The target is a DinB-like domain-containing protein from Bacteroidota.

Target sequence: MLQPVYQQLDTISDLLSEFDAKAPSVSEASVGWHLEHLLLVNGRVAEALIQSNPADYQWTFNLKKSIVLFIKRIPRGKAKAPKTARPEGNQSPEDLRNRIPGLKEKLAGLTKLHPNANFQHPFFGMLNLKTTIRFLFVHNQHHLKIVQDILAQKP

Starting binder: QQLTLDELTLFFYDLLKKNSGLPPSAGLTPDQAEIARDLAIEFAAQGRTAEEAEYLIRKYFDDDDDQ

A model of the two together, with the target as the first chain:
């Protein structure tokens, strides 16, 4: 379950060499913004799962959640990142790359959590461990596709 | 007149596949099967018709929220 997410983190590490690349027709944000956003989200979501109380988990119906996880795609421009998930923009590419081994270790620790470890998503509601990991993969894929499209436009 | 749970699950699978642009040859993953069945259970529990489900799913894919 986590192996695809680990591979996405390795891809992020490789793409940090393109940190400054931009293509406004694709996204108003640079490659570096998207990559830092991903590292921030993966870290904060992992921490939320670790700190959660499994007894709090209640499955709730959410049509948007079901559709996104079924098709494994988030529509572009559908939602803006919450302020807490927005990069501050003050870290170098090498600072970000150096954070990745620790983030991979934190994500590896998720395999030890109770299945009802939970994360409160602002749009999808309360997600358990398995569903949160599915979300991370889909969210990473979404921004990595945007990054690849930015790079495809590079002169 | 009411669909069985299995028939409703297949209905959601087909509906999501048609509206999402997934290749017709794409297999159903275990995760997708679970999601389709959860949708079927919940829509039945809410008393929603297949027509309402189709409307809501099409609206999601047709809705231009890219503001």

However plausible they seem, the structures and binding effects below are all computed, and none has been measured.

## Mutant 1: L22F/L28R

Binder loop residue Leu22 grazes the target's Phe70 and Arg73, while Leu28, also in a loop, makes no lasting contact. What happens with L22F/L28R?

Result: The mutant is far inferior by the score, and the starting design remains the incumbent. No reliable binding pose emerges, so there are no contacts to explain the loss or assign it to either mutation.

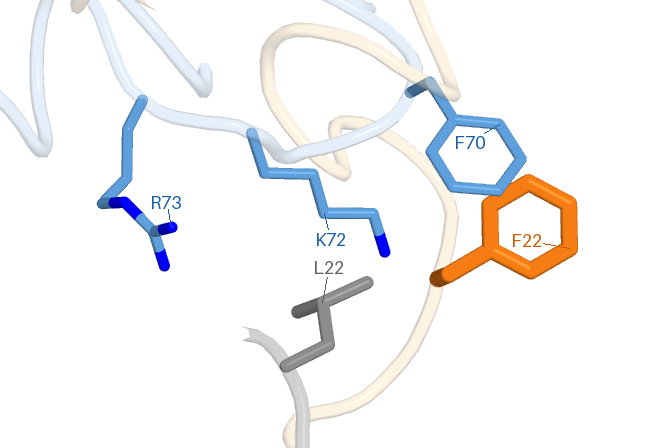
L22F laid onto the earlier pose beside target Phe70, Lys72 and Arg73, with the old side chain gray, the new one orange and target residues blue. Here and below, any dashes link polar atoms that lie close in one sampled model; the description keeps to bonds found in a majority of the models.

## Mutant 2: L22I/L56I

Binder Leu22 lies at the edge of target Phe70 and Arg73, and Leu56, in helix 3, brushes target Leu63. How does L22I/L56I compare?

Result: The calculation favors the pair, which becomes the incumbent. Ile22 packs against Phe70, while Ile56 still only brushes Leu63. Binder Lys17 reaches Phe70 as Tyr13 leaves it, and binder Asp31 forms a salt bridge with target Lys72. Closer packing around Phe70 may help, though neither mutation is tested alone.

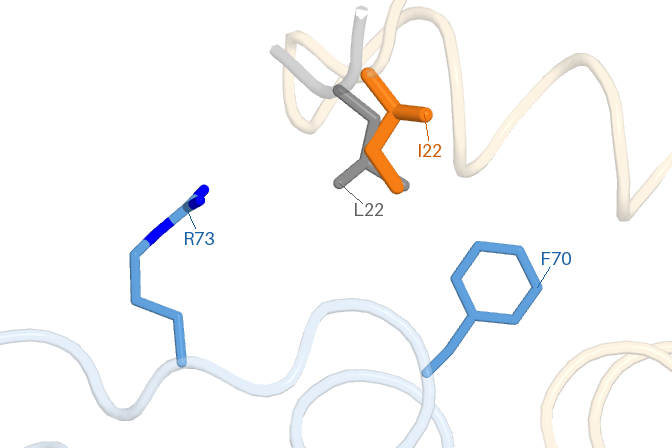
L22I with target Phe70 and Arg73.

## Mutant 3: I57V

In binder helix 3, Ile57 lightly touches target Leu63 and Ile67. Does trimming it by one carbon with I57V matter?

Result: The mutation is predicted to diminish binding and is dropped. Val57 grazes only Ile67, and binder Phe61 loses target Ile71, although binder Tyr13 regains Phe70. The larger isoleucine may support the neighboring hydrophobic packing.

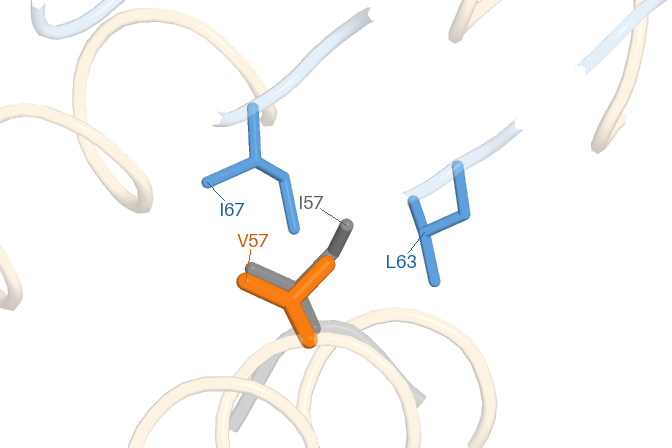
I57V with target Leu63 and Ile67.

## Mutant 4: K17M/S20G

In binder helix 1, Lys17 rests on target Phe70 and Ser20 on target Ile71. What does K17M/S20G do?

Result: This mutant is superior by the score and takes over as incumbent. Met17 keeps the Phe70 contact, and the Gly20 backbone hydrogen-bonds to target Arg73. Binder Tyr13 returns to Phe70, and Ile22 extends to Ile71. Uncharged methionine plausibly suits an aromatic neighbor, and glycine may make room for Ile22, but their contributions cannot be separated.

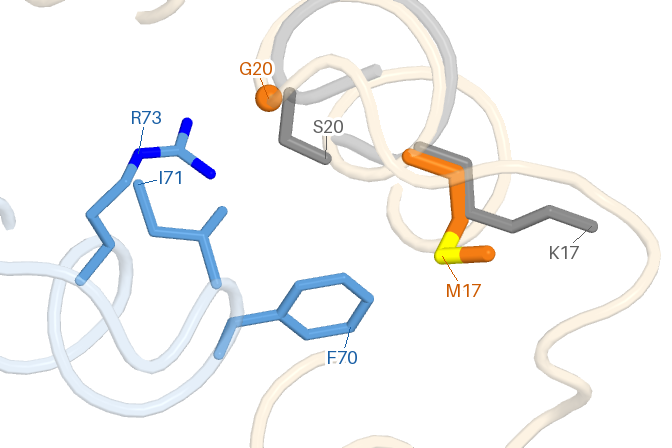
K17M/S20G with target Phe70, Ile71 and Arg73.

## Mutant 5: I57Q

Binder Ile57 now makes only a glancing contact, with target Leu63. Can this position take a polar side chain through I57Q?

Result: The calculation strongly disfavors it, finding no dependable pose, and Ile57 stays. Together with the valine result, this suggests that its hydrophobic bulk matters, perhaps by holding the binder's own helices in place.

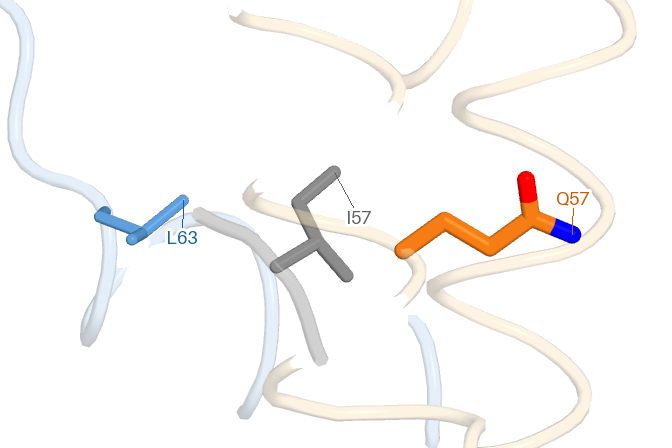
I57Q laid onto the earlier pose beside target Leu63.

## Mutant 6: D31K/L39F

In binder helix 2, Asp31 lies against target Arg134, and Leu39 against target Phe61 and Ser66. How does D31K/L39F fare?

Result: Predicted binding is greatly diminished, so the incumbent stands. Lys31 puts a positive charge beside the positive Arg134, while Phe39 keeps the leucine's partners and adds target Leu63. Repulsion is a likely cause, though crowding by the new ring could contribute.

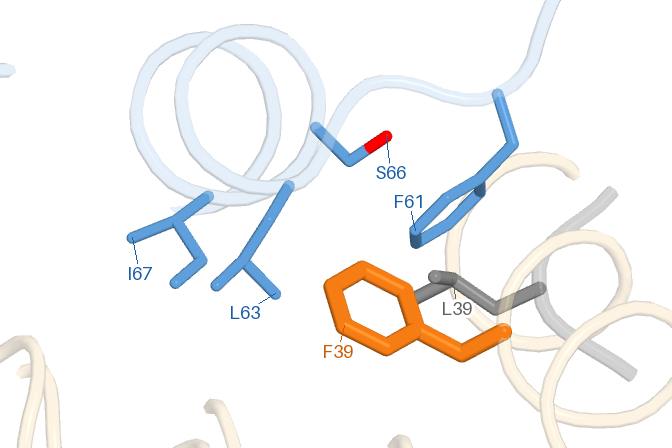
L39F with target Phe61, Leu63, Ser66 and Ile67.

## Mutant 7: F43I/Q67G

Binder Phe43, in helix 2, packs against target Phe61, and the binder's terminal Gln67 skims target Pro75. What follows from F43I/Q67G?

Result: By the score, the pair is far inferior and is discarded. Ile43 has no stable partner, and Gly67 just reaches target Lys78. Binder Leu39 also loses target Ser66, and binder Tyr60 loses target Lys64. Losing the contact between aromatic rings seems the likelier cause, but it is not isolated.

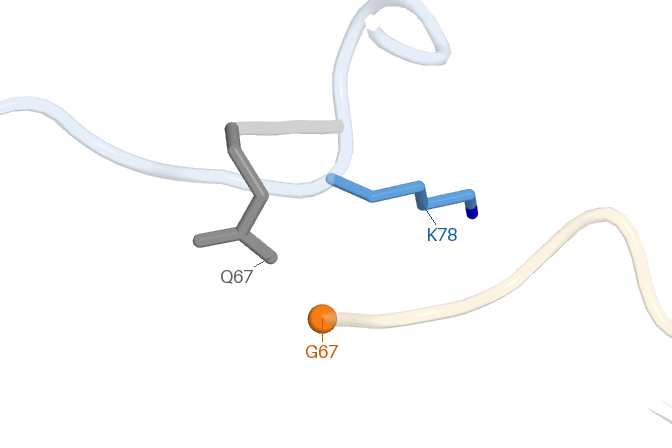
Q67G near target Lys78, with the old binder laid onto the new pose.

## Mutant 8: Y60G

Tyr60, in binder helix 3, leans on target Lys64 and Ile67. What if Y60G removes its side chain?

Result: The mutation is predicted to boost binding and is carried forward. The Gly60 backbone hydrogen-bonds to Lys64, and binder Asp38 gains a hydrogen bond to target Trp59. Removing the ring may let the helix settle closer, outweighing the lost packing.

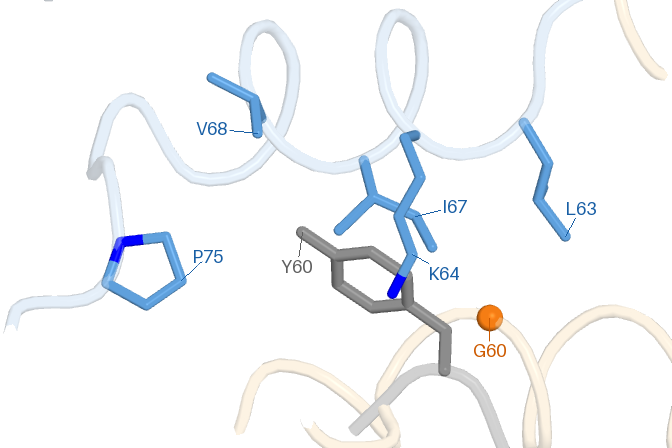
Y60G with target Leu63, Lys64, Ile67, Val68 and Pro75.

## Mutant 9: I22F

Binder loop residue Ile22 now packs against both Phe70 and Ile71 of the target. How does an aromatic ring serve here, in I22F?

Result: It is heavily disfavored by the calculation, and Ile22 is kept. Phe22 holds Ile71 but loses Phe70, suggesting that the ring fits this spot less well than a compact branched chain. It may also have contributed to the loss with L22F/L28R.

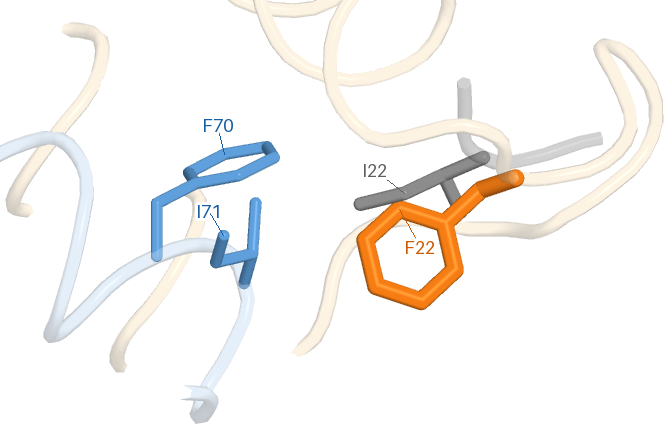
I22F with target Phe70 and Ile71.

## Mutant 10: L16F/D38H

Binder Leu16, in helix 1, sits on target Phe70, while Asp38, in helix 2, packs against and hydrogen-bonds to target Trp59. What comes of L16F/D38H?

Result: The pair is predicted to diminish binding sharply and is set aside. The model cannot place this binder with confidence. Crowding at Phe70 and disruption at Trp59 are both possible, but no contacts are available to distinguish them.

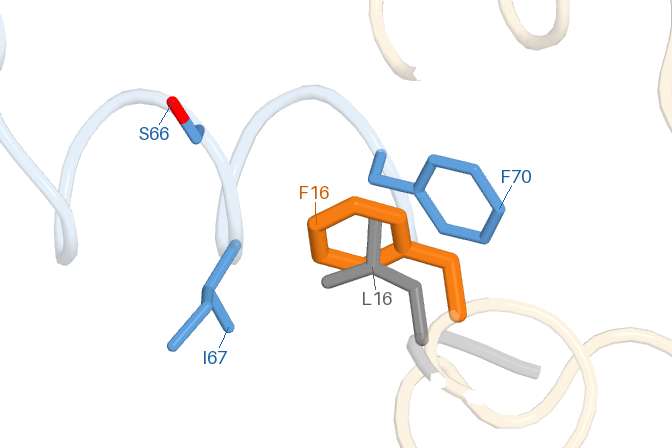
L16F laid onto the earlier pose beside target Ser66, Ile67 and Phe70.

## Mutant 11: Q32R

Gln32, in binder helix 2, packs against target Phe70 and hydrogen-bonds to its backbone. What is the effect of Q32R?

Result: Favored by the calculation, this mutant becomes the incumbent. Arg32 preserves both interactions and also packs against target Lys72. Its longer chain probably covers more surface while still donating the hydrogen bond, evidently enough to offset the nearby positive charge.

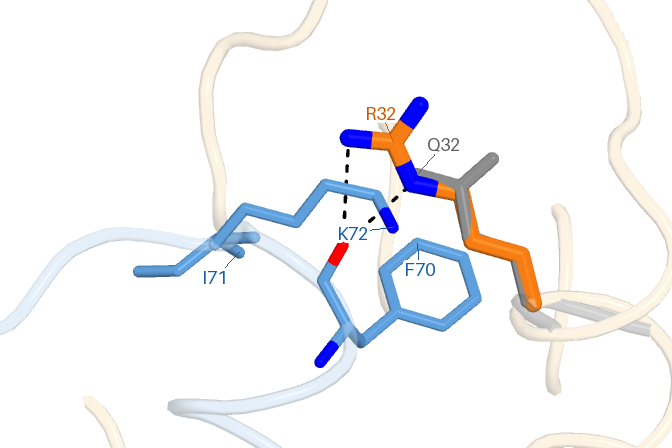
Q32R with target Phe70, Ile71 and Lys72.

## Mutant 12: L16I

Binder Leu16 still packs against target Phe70. Does its isomer behave the same way in L16I?

Result: The mutant is far inferior by the score, so leucine remains. Ile16 also touches Phe70, leaving the loss unexplained by contacts. Branching next to the backbone may sit poorly in this part of helix 1.

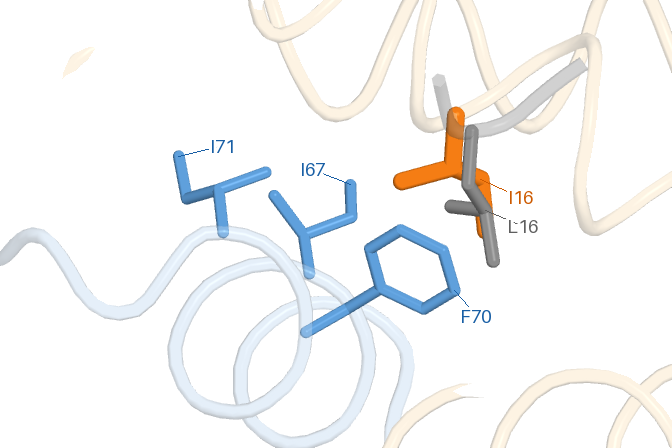
L16I with target Ile67, Phe70 and Ile71.

## Mutant 13: L16M

What if L16M replaces the same binder leucine, on target Phe70, with an unbranched chain?

Result: Predicted binding is essentially unchanged, and the incumbent keeps Leu16. Met16 contacts Phe70 and adds target Ile67 without a clear benefit. Like leucine, methionine is unbranched next to the backbone, which may be why it is tolerated.

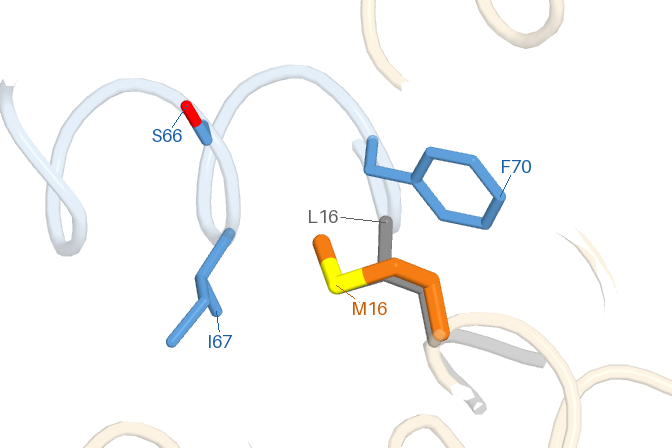
L16M with target Ser66, Ile67 and Phe70.

## Mutant 14: D66A

In the binder's tail, Asp66 lies against target Arg76 and Gly77 and hydrogen-bonds to the Gly77 backbone. How much does D66A change?

Result: The mutant is about level by the score and is not adopted. Ala66 only skims target Lys64 and Pro75, and binder Gly60 loses its hydrogen bond to Lys64. These polar contacts apparently add little, which suggests that Y60G owes more to the removal of bulk than to that bond.

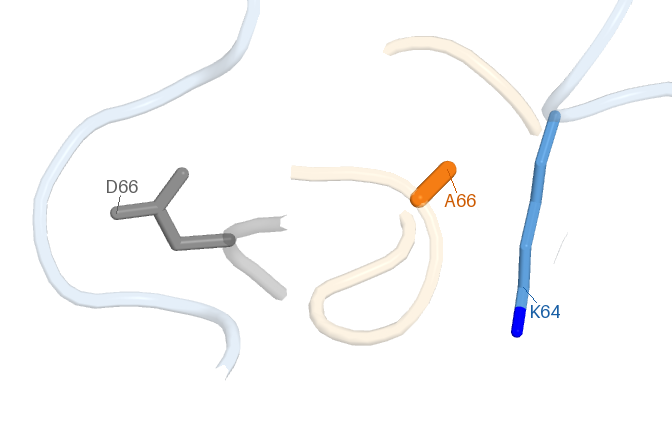
D66A near target Lys64, with the old binder laid onto the new pose.

## Mutant 15: R32D

Binder Arg32 hydrogen-bonds to the backbone of target Phe70 and packs against Phe70 and Lys72. What does reversing its charge with R32D bring?

Result: The calculation disfavors it by a wide margin, and Arg32 is retained. Asp32 still touches Phe70 and forms salt bridges with target Lys72 and Arg134, but the backbone hydrogen bond disappears. Binder Asp31 trades Lys72 and Arg134 for target Lys130, and binder Glu34 loses its bridge to Arg134. The new acid seems to compete with its neighbors while giving up a bond that glutamine and arginine can both donate.

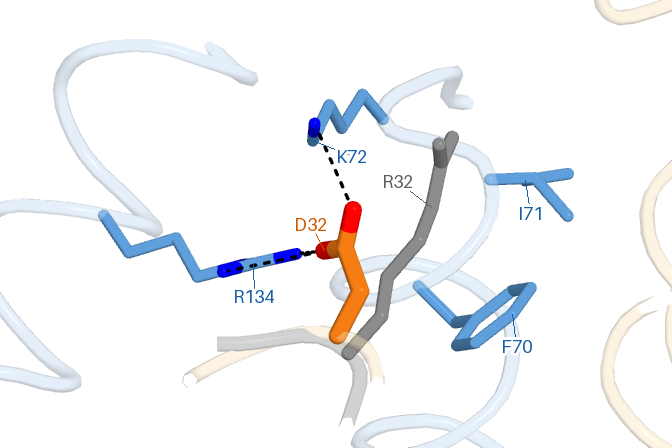
R32D with target Phe70, Ile71, Lys72 and Arg134.

## Mutant 16: F61Y

The binder's Phe61, in helix 3, packs against target Ile67 and Ile71. What does adding a hydroxyl through F61Y do?

Result: It is predicted to diminish binding greatly, and the incumbent is unchanged. The pose shifts, and Tyr61 keeps only Ile67. The hydroxyl probably finds neither room nor a polar partner in this hydrophobic patch.

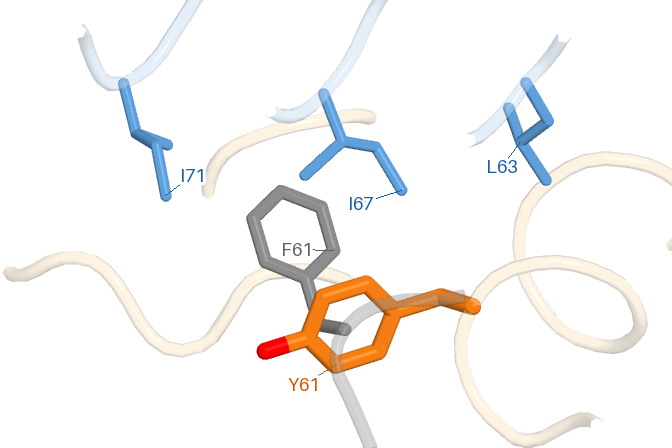
F61Y with target Leu63, Ile67 and Ile71.

## What the predictions favor

The best design carries K17M/S20G/L22I/Q32R/L56I/Y60G. It is far superior to the start by the score, and its interface is modelled with confidence.

Final binder: QQLTLDELTLFFYDLLMKNGGIPPSAGLTPDRAEIARDLAIEFAAQGRTAEEAEYIIRKGFDDDDDQ

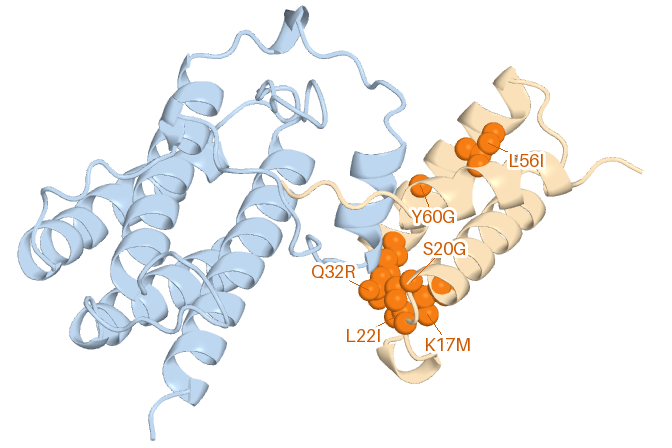
The whole final complex, with the target pale blue, the binder pale orange and the side chains that differ from the start as orange spheres.

The predictions favor a closely fitted hydrophobic surface around target Phe70, supplied by binder Tyr13, Leu16, Met17, Ile22 and Ile35. Position 16 takes leucine or methionine, and position 22 prefers isoleucine to phenylalanine. Position 32 suits a long hydrogen-bond donor that reaches the Phe70 backbone, with arginine the best of those tried.

Target Ile67 and Ile71 favor a nonpolar ring at binder position 61, with isoleucine at 57 and glycine in place of tyrosine at 60. The target's own Phe61 is covered by binder Leu39, Glu42 and Phe43. Acids at binder positions 31 and 34 complement target Lys72, Lys130 and Arg134, whereas the tail's Asp66 appears dispensable.

The calculations argue against isoleucine at binder position 16, an acid at 32, a smaller or polar residue at 57 and a hydroxyl on the ring at 61. A positive charge at 31 and removal of the ring at 43 also look risky, though each is tested only alongside another mutation.